# A nanobody on the strands of a phage tail tube protein

The surface this nanobody covers is made mostly of beta strands, with a little loop at the edges. It belongs to a phage tail tube protein from Cloacibacillus, possibly a single domain of it, and it mixes exposed hydrophobic side chains with acidic ones.

Target sequence: MGDRKLAGVITLTVDGEKQSCAGNFKFNLGTPTRTTLVGQDGVHGFSEEPTAPYIEGDLRKTKGLDVKAFYNKEGIDAQLKLGTGETFVFIDGWVNGEGTIDTKEATMPFRFDAMSAEQV

Starting nanobody: QVQLQESGGGLVQPGGSLRLSCAASGTDVSESAMGWYRQAPGKERELVASILRGNLEVYAESVEGRFTISRDNVKNTLYLQMNSLKPEDTAMYYCRDRRSNSWGQGTQVTVSS

A model of the two together, with the target as the first chain:
């Protein structure tokens, strides 16, 4: 607990409530994707394509969680705090996903897309 | 039209305290992700503290434990209580409504003897 550092997500908070994270988390802050443009006479530069901020992974279905309400959340914010201490905020977003619950593993697929994200 | 007006800046000695205020109109501070940013000369503007929907407070590591963000929904005002101020806290401080991407004009905080 106190001495063990995890490489992945330690704390995910969605709409002010901490979530039980099962695994497979990844996120994107909306950093543009760059493509290097190369010609026969050398490197010409790069182009950029926008990337939407998002968080995705698997949550654990906990007792008392209102599944339908959770998957309908919009106009909300999320916080992602890593085991290494970095904190990221995702602003004005929505839960986006299938809503398919795995009863054997008690997992909920999670996707959160946001209008913006920022490292604190 | 969202308008944000900061106040409460000034000159203070190291170890002192200030409370910044950000009066908002055209937006509801309780329904938005609000934040305080600062910009020191020659540096990029950085997030200092934010209060998210659901009242989650988020702080930059450099100010955690010293600064407290809050809001008063009746006055529609965002606050930043700054304690144990250090010379490196010297900057222009800006209020931001993250939802509308609106900024105030800033209030200067100077920490010096």
């Amino acid at each position: 607990m106190g001495d063990r550092k995890l490489a992945g997500v330690i704390t995910l908070t969605v709409d002010g409530e901490k979530q039980s994270c099962a695994g497979n988390f990844k996120f994107n802050l909306g950093t543009p994707t760059r493509t290097t443009l190369v010609g026969q006479d050398g490197v010409h530069g790069f182009s950029e394509e926008p990337t939407a901020p998002y968080i995705e992974g698997d949550l654990r279905k906990t007792k008392g969680l209102d599944v339908k309400a959770f998957y309908n959340k919009e106009g909300i914010d999320a916080q992602l705090k890593l085991g290494t201490g970095e904190t990221f905020v995702f602003i004005d977003g929505w839960v986006n996903g299938e809503g398919t619950i795995d009863t054997k593993e008690a997992t909920m697929p999670f996707r959160f897309d946001a209008m913006s994200a920022e490292q604190v | 039209q969202v308008q944000l007006q900061e106040s409460g800046g000034g000159l203070v000695q190291p170890g002192g305290s200030l409370r910044l205020s950000c009066a908002a109109s055209g937006t509801d501070v309780s329904e938005s992700a609000m934040g305080w940013y600062r910009q020191a000369p020659g540096k990029e503007r950085e997030l200092v503290a934010s209060i998210l929907r659901g009242n989650l407070e988020v702080y930059a590591e450099s100010v955690e434990g010293r600064f407290t963000i809050s809001r008063d929904n009746v006055k529609n005002t965002l606050y930043l209580q700054m304690n144990s101020l250090k010379p490196e806290d010297t900057a222009m401080y800006y209020c931001r409504d993250r939802r509308s991407n609106s900024w105030g004009q800033g209030t200067q905080v100077t920490v010096s003897s």

Residues are numbered sequentially along each chain, without an antibody numbering scheme. All structures and outcomes here are computed, and none has been checked by experiment.

At the start, the nanobody's CDR1 and CDR2 lie against the target's Val89, Ile91 and their neighbours, while CDR3 arginines pair with the target's Asp92 and Glu118. Each trial edits the best design so far and is compared with it.

## CDR1 and CDR2 over the hydrophobic patch

Trial 1, V58K/Y59R, is predicted to diminish binding sharply. In the nanobody's CDR2, Val58 rests on the target's Val89 and Val120, while Tyr59 only grazes Val120. The variant has no reliable pose, so its new contacts are unknown. A charged lysine may suit that greasy spot poorly, but the effects of the two edits cannot be separated.

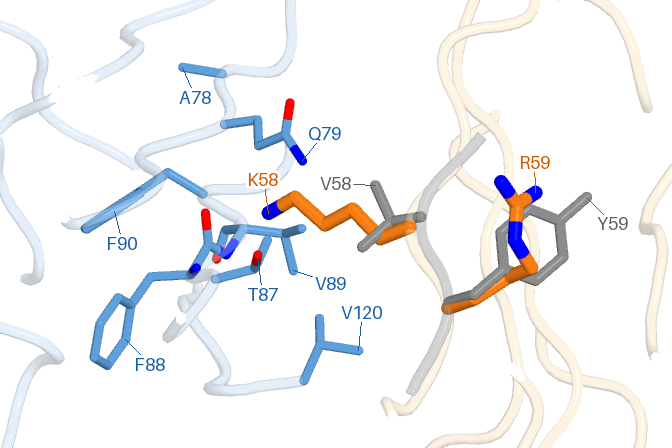
V58K/Y59R laid onto the earlier pose near target Val89 and Val120, with old side chains gray, new ones orange and target residues blue. These views use one predicted model apiece and draw its polar contacts as dashes; the discussion ignores those that don't recur across predictions.

Trial 2 makes the CDR1 edit A33R, which is predicted to be damaging. The nanobody's Ala33 sets its methyl group against the target's Ile91, and with arginine there the complex cannot be placed with confidence. A long, charged side chain probably fits badly into so close a nonpolar contact.

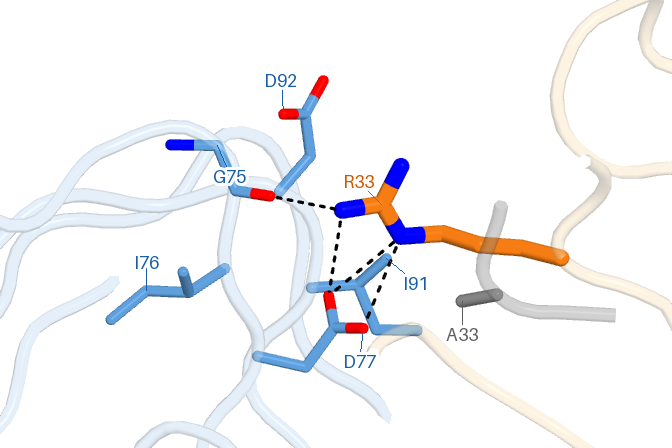
A33R with target Asp77, Ile91 and Asp92.

In trial 3, V58L is predicted to diminish binding. Leucine keeps the hydrophobic character that valine brings to the target's Val89 and Val120, yet no dependable pose emerges. The contacts do not explain this, though it shows that a conservative swap can still carry a predicted cost.

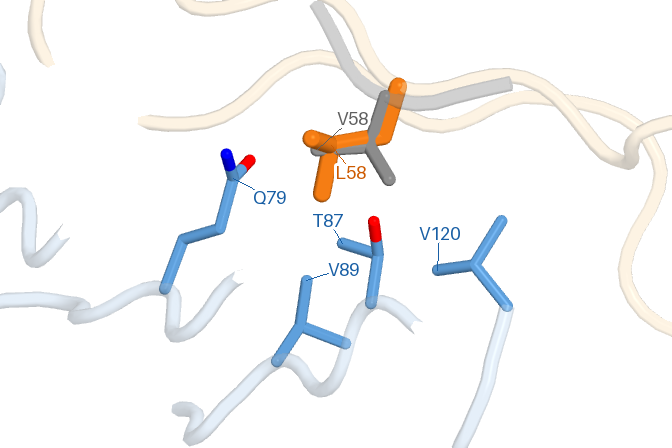
V58L with target Gln79, Thr87, Val89 and Val120.

## CDR2 position 52 and CDR3 position 99

L52G, in trial 4, is predicted to be severely damaging. The nanobody's Leu52 lies across the target's Asp77 and Val89. Glycine has no side chain to fill that space and also loosens the backbone, either of which could explain why the binding pose becomes uncertain.

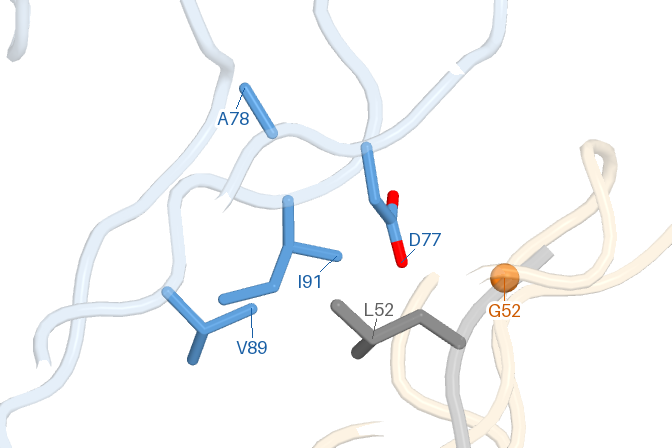
L52G with target Asp77, Val89 and Ile91.

Trial 5 combines L52E/R99S and is predicted to diminish binding greatly. Glutamate would bring a negative charge beside the target's Asp77, while serine cannot make the salt bridge from the nanobody's Arg99 to the target's Asp92. With no trustworthy pose and two edits at once, neither can be blamed alone.

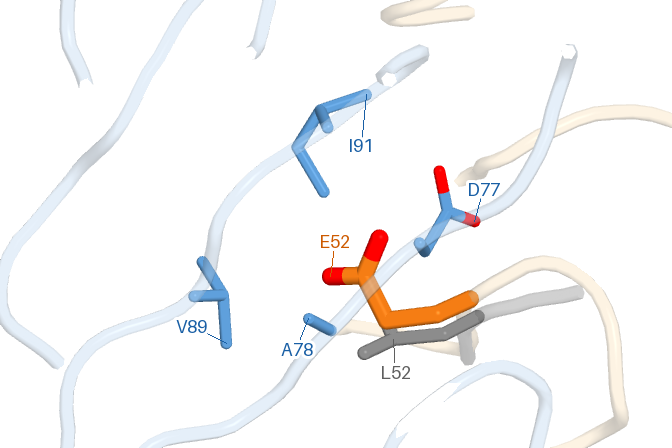
L52E laid onto the earlier pose, with target Asp77, Val89 and Ile91.

Trial 6 is R99G alone, and it is predicted to be tolerated, with no real change. The bridge to the target's Asp92 disappears, and glycine makes no lasting contact. Meanwhile the nanobody's Arg53 gains a salt bridge to the target's Asp77 and loses its hydrogen bond to the Gly75 backbone. Arg99 thus looks dispensable, which casts suspicion on the glutamate in trial 5. The edit is not kept.

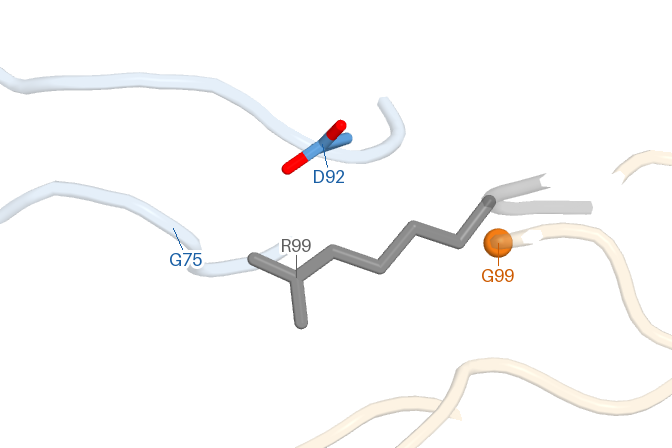
R99G with target Gly75 and Asp92.

With L52P, trial 7 is predicted to diminish binding steeply. Proline is nonpolar, but its ring folds back onto the backbone and restricts it. It probably cannot reach the target's Asp77 and Val89 as leucine does, and the variant finds no convincing placement.

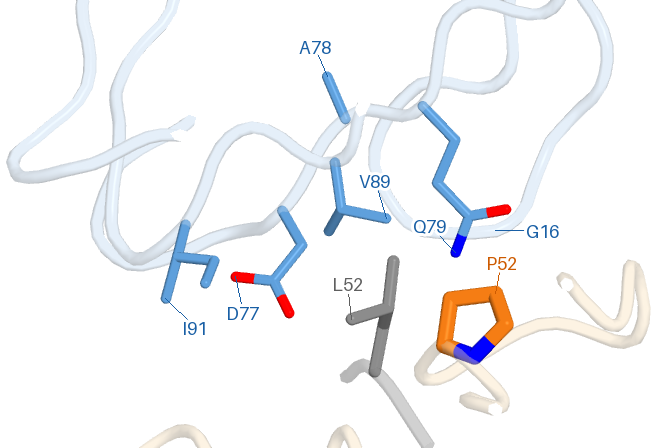
L52P with target Asp77, Gln79, Val89 and Ile91.

Trial 8 tries L52W, and the edit is predicted to be damaging. Tryptophan offers plenty of hydrophobic surface, but no clear pose results. Its broad, rigid rings may be the wrong shape for the space that leucine occupies over the target's Val89.

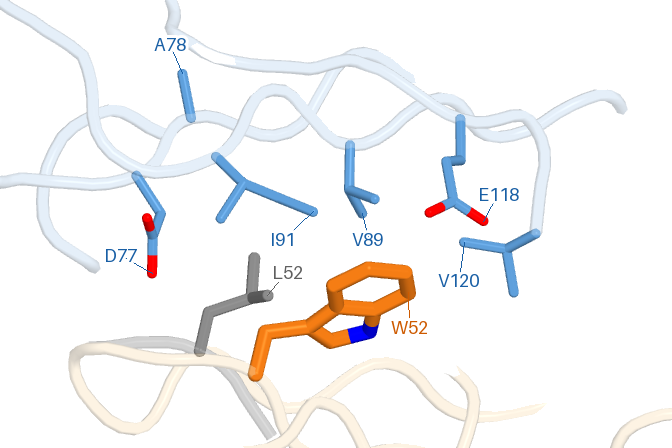
L52W with target Asp77, Val89, Ile91 and Glu118.

The pair L52Y/R96K in trial 9 is predicted to diminish binding. Tyrosine puts another aromatic ring where leucine meets the target's Asp77 and Val89. In CDR3, lysine keeps the charge of Arg96 but has less reach toward its partner, the target's Glu118. The pose is unresolved, and either edit could be responsible.

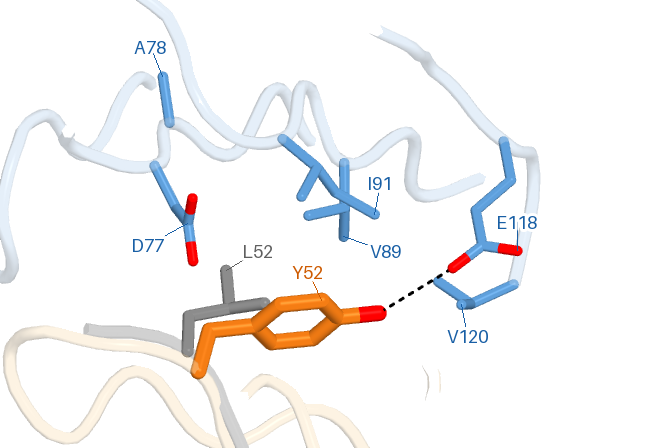
L52Y with target Asp77, Val89, Ile91 and Glu118.

## Along CDR2

Trial 10, Y59W, is predicted to be damaging. The nanobody's Tyr59 only brushes the target's Val120, so the contacts say little about why tryptophan leaves the docking in doubt. The tyrosine may matter more to the nanobody's own structure.

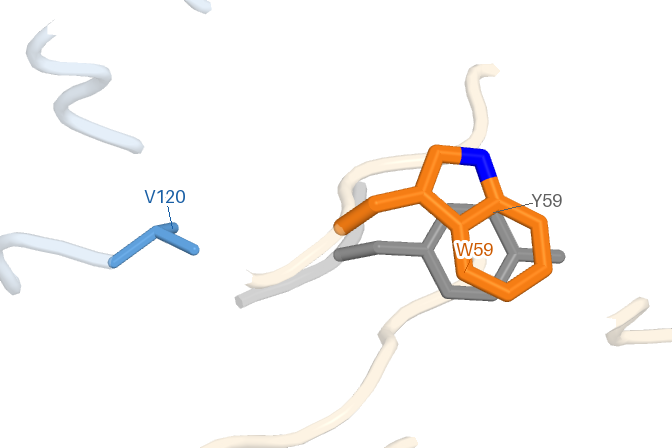
Y59W with target Val120.

In trial 11, L52R is predicted to diminish binding drastically. Arginine could in principle pair with the target's Asp77, but no credible pose supports that. Leucine also covers the target's Val89, and a charged group is likely a poor replacement for that nonpolar packing.

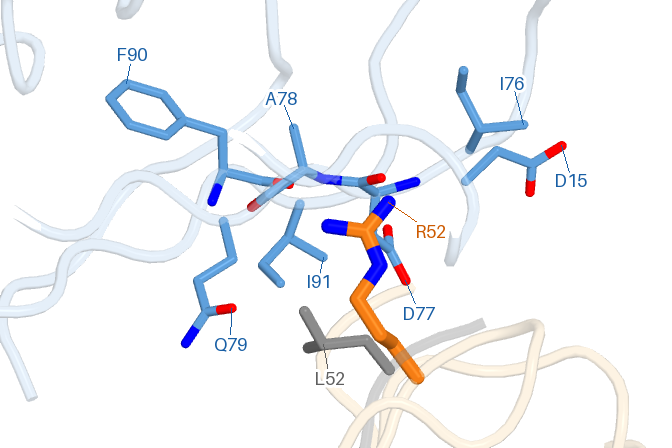
L52R laid onto the earlier pose, with target Asp15, Asp77, Gln79 and Ile91.

Trial 12 makes R53I/R98Y, a combination predicted to be damaging. The nanobody's Arg53 lies along the target's Gly75 and Asp77 and hydrogen-bonds to the Gly75 backbone. In CDR3, Arg98 leans on the target's Ile91, hydrogen-bonds to Ser116 and forms a salt bridge with Glu118. Both replacements remove a positive charge, but the variant has no settled pose and the cost cannot be assigned to either.

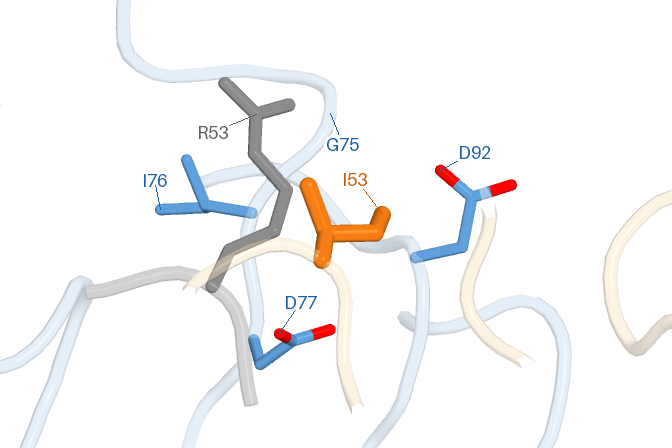
R53I with target Gly75, Asp77 and Asp92.

## CDR3 beside the target's Ile91

Trial 13 is R98L, which is predicted to boost binding. Leucine keeps the contact with the target's Ile91 and gives up the polar links to Ser116 and Glu118. Elsewhere, the nanobody's Val58 reaches the target's Gln79, Ala60 meets Val120, and Arg99 hydrogen-bonds to the Gly75 backbone. Framework residues Tyr37 and Leu47 stop packing against the target's Glu118.

A plausible reading is that covering Ile91 is what counts at position 98, and that the target's Glu118 is adequately served by the nanobody's Arg96. The R98L variant becomes the best design so far.

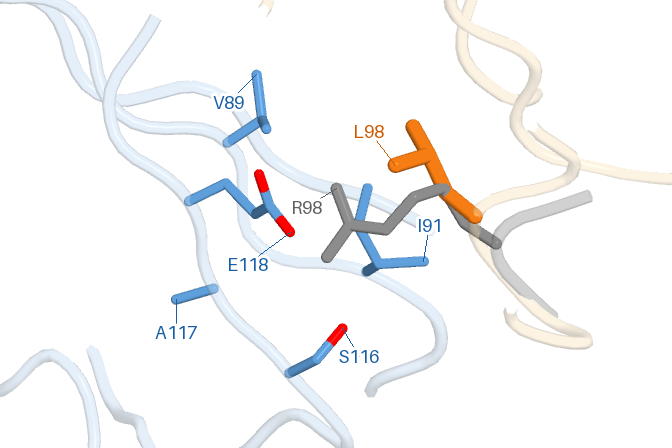
R98L with target Ile91, Ser116 and Glu118.

L98W, in trial 14, is predicted to be tolerated, leaving binding about level. Tryptophan covers the target's Ile91 as leucine does. The nanobody's Tyr37 regains its packing on the target's Glu118, and Arg53 picks up Ile76 and a salt bridge to Asp77, but Arg99 lets go of Gly75, Asp77 and Asp92. These shifts seem to cancel out, and leucine stays.

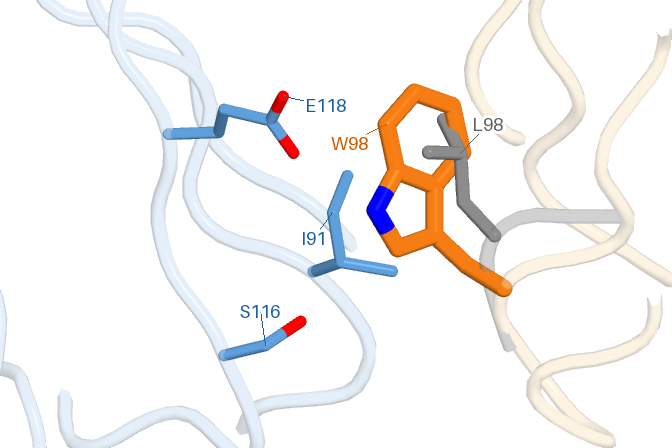
L98W with target Ile91, Ser116 and Glu118.

## CDR2 at the target's loop and strands

Trial 15 brings S50T/G54P and is predicted to boost binding greatly. At the nanobody's position 50, threonine only skims the target's Val89, as serine did. At position 54, glycine's faint touch on the target's Asp15 and Gly16 becomes real packing by the proline ring. The nanobody's Arg53 gains salt bridges to the target's Asp77 and Asp92, while Arg99 releases Gly75 and Asp77, and Ala60 leaves Val120.

Proline may stiffen CDR2 in a shape that presents Arg53 well, and threonine may steady the strand leading into it. Neither edit is tested alone, so the credit belongs to the pair, and both are carried forward.

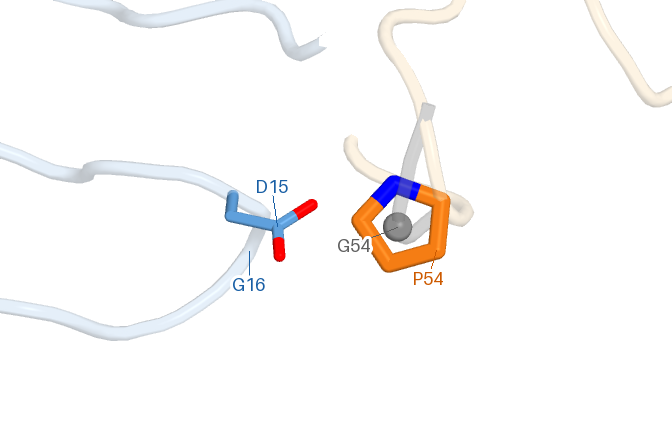
G54P with target Asp15 and Gly16.

In trial 16, V58Y is predicted to be tolerated, with no appreciable gain. Tyrosine keeps the contact with the target's Val120 and trades Gln79 and Val89 for Thr87, while the nanobody's Arg53 adds packing on the target's Ile76. A large ring fits here, at least in this design, so size alone is unlikely to explain the earlier leucine result. Valine is retained.

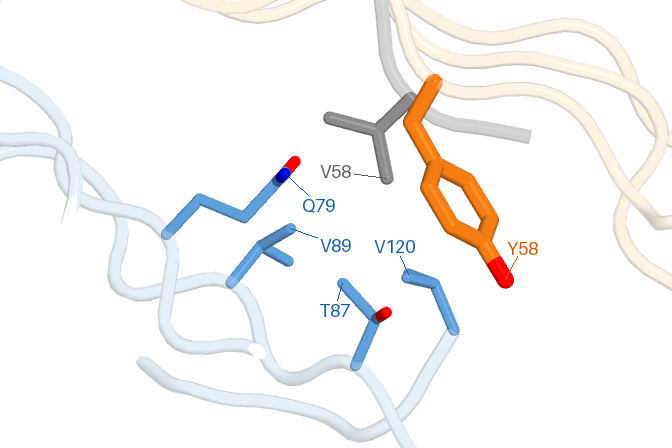
V58Y with target Gln79, Thr87, Val89 and Val120.

## The interface as a whole

The best design overall comes from trial 15 and carries S50T/G54P/R98L. It has a confidently modelled interface and is predicted to bind far better than the starting nanobody.

Final nanobody: QVQLQESGGGLVQPGGSLRLSCAASGTDVSESAMGWYRQAPGKERELVATILRPNLEVYAESVEGRFTISRDNVKNTLYLQMNSLKPEDTAMYYCRDLRSNSWGQGTQVTVSS

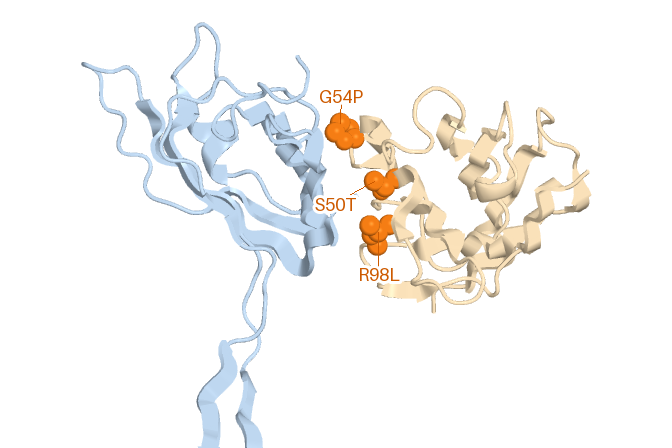
The whole final complex, with the target pale blue, the nanobody pale orange and side chains that differ from the start as orange spheres.

The predictions favor nonpolar cover for the target's Val89, Ile91 and Val120. On the nanobody, that means leucine at 52, where no replacement tried does as well, alanine at 33, valine or tyrosine at 58, and leucine or tryptophan at 98. They also favor Thr50 and Pro54 together, with the proline against the target's Asp15 and Gly16.

Positive charge appears useful where it meets an acid directly: the nanobody's Arg53 with the target's Asp77 and Asp92, and Arg96 with Glu118, helped by a hydrogen bond from Tyr37. Neither arginine is edited alone, so their importance is inferred. The starting salt bridges from positions 98 and 99 each look expendable.

The predictions argue against arginine at 33, against glycine, proline, tryptophan or arginine at 52, and against leucine at 58 or tryptophan at 59. Although this surface is acidic, they give no support to adding positive charge over its hydrophobic patch.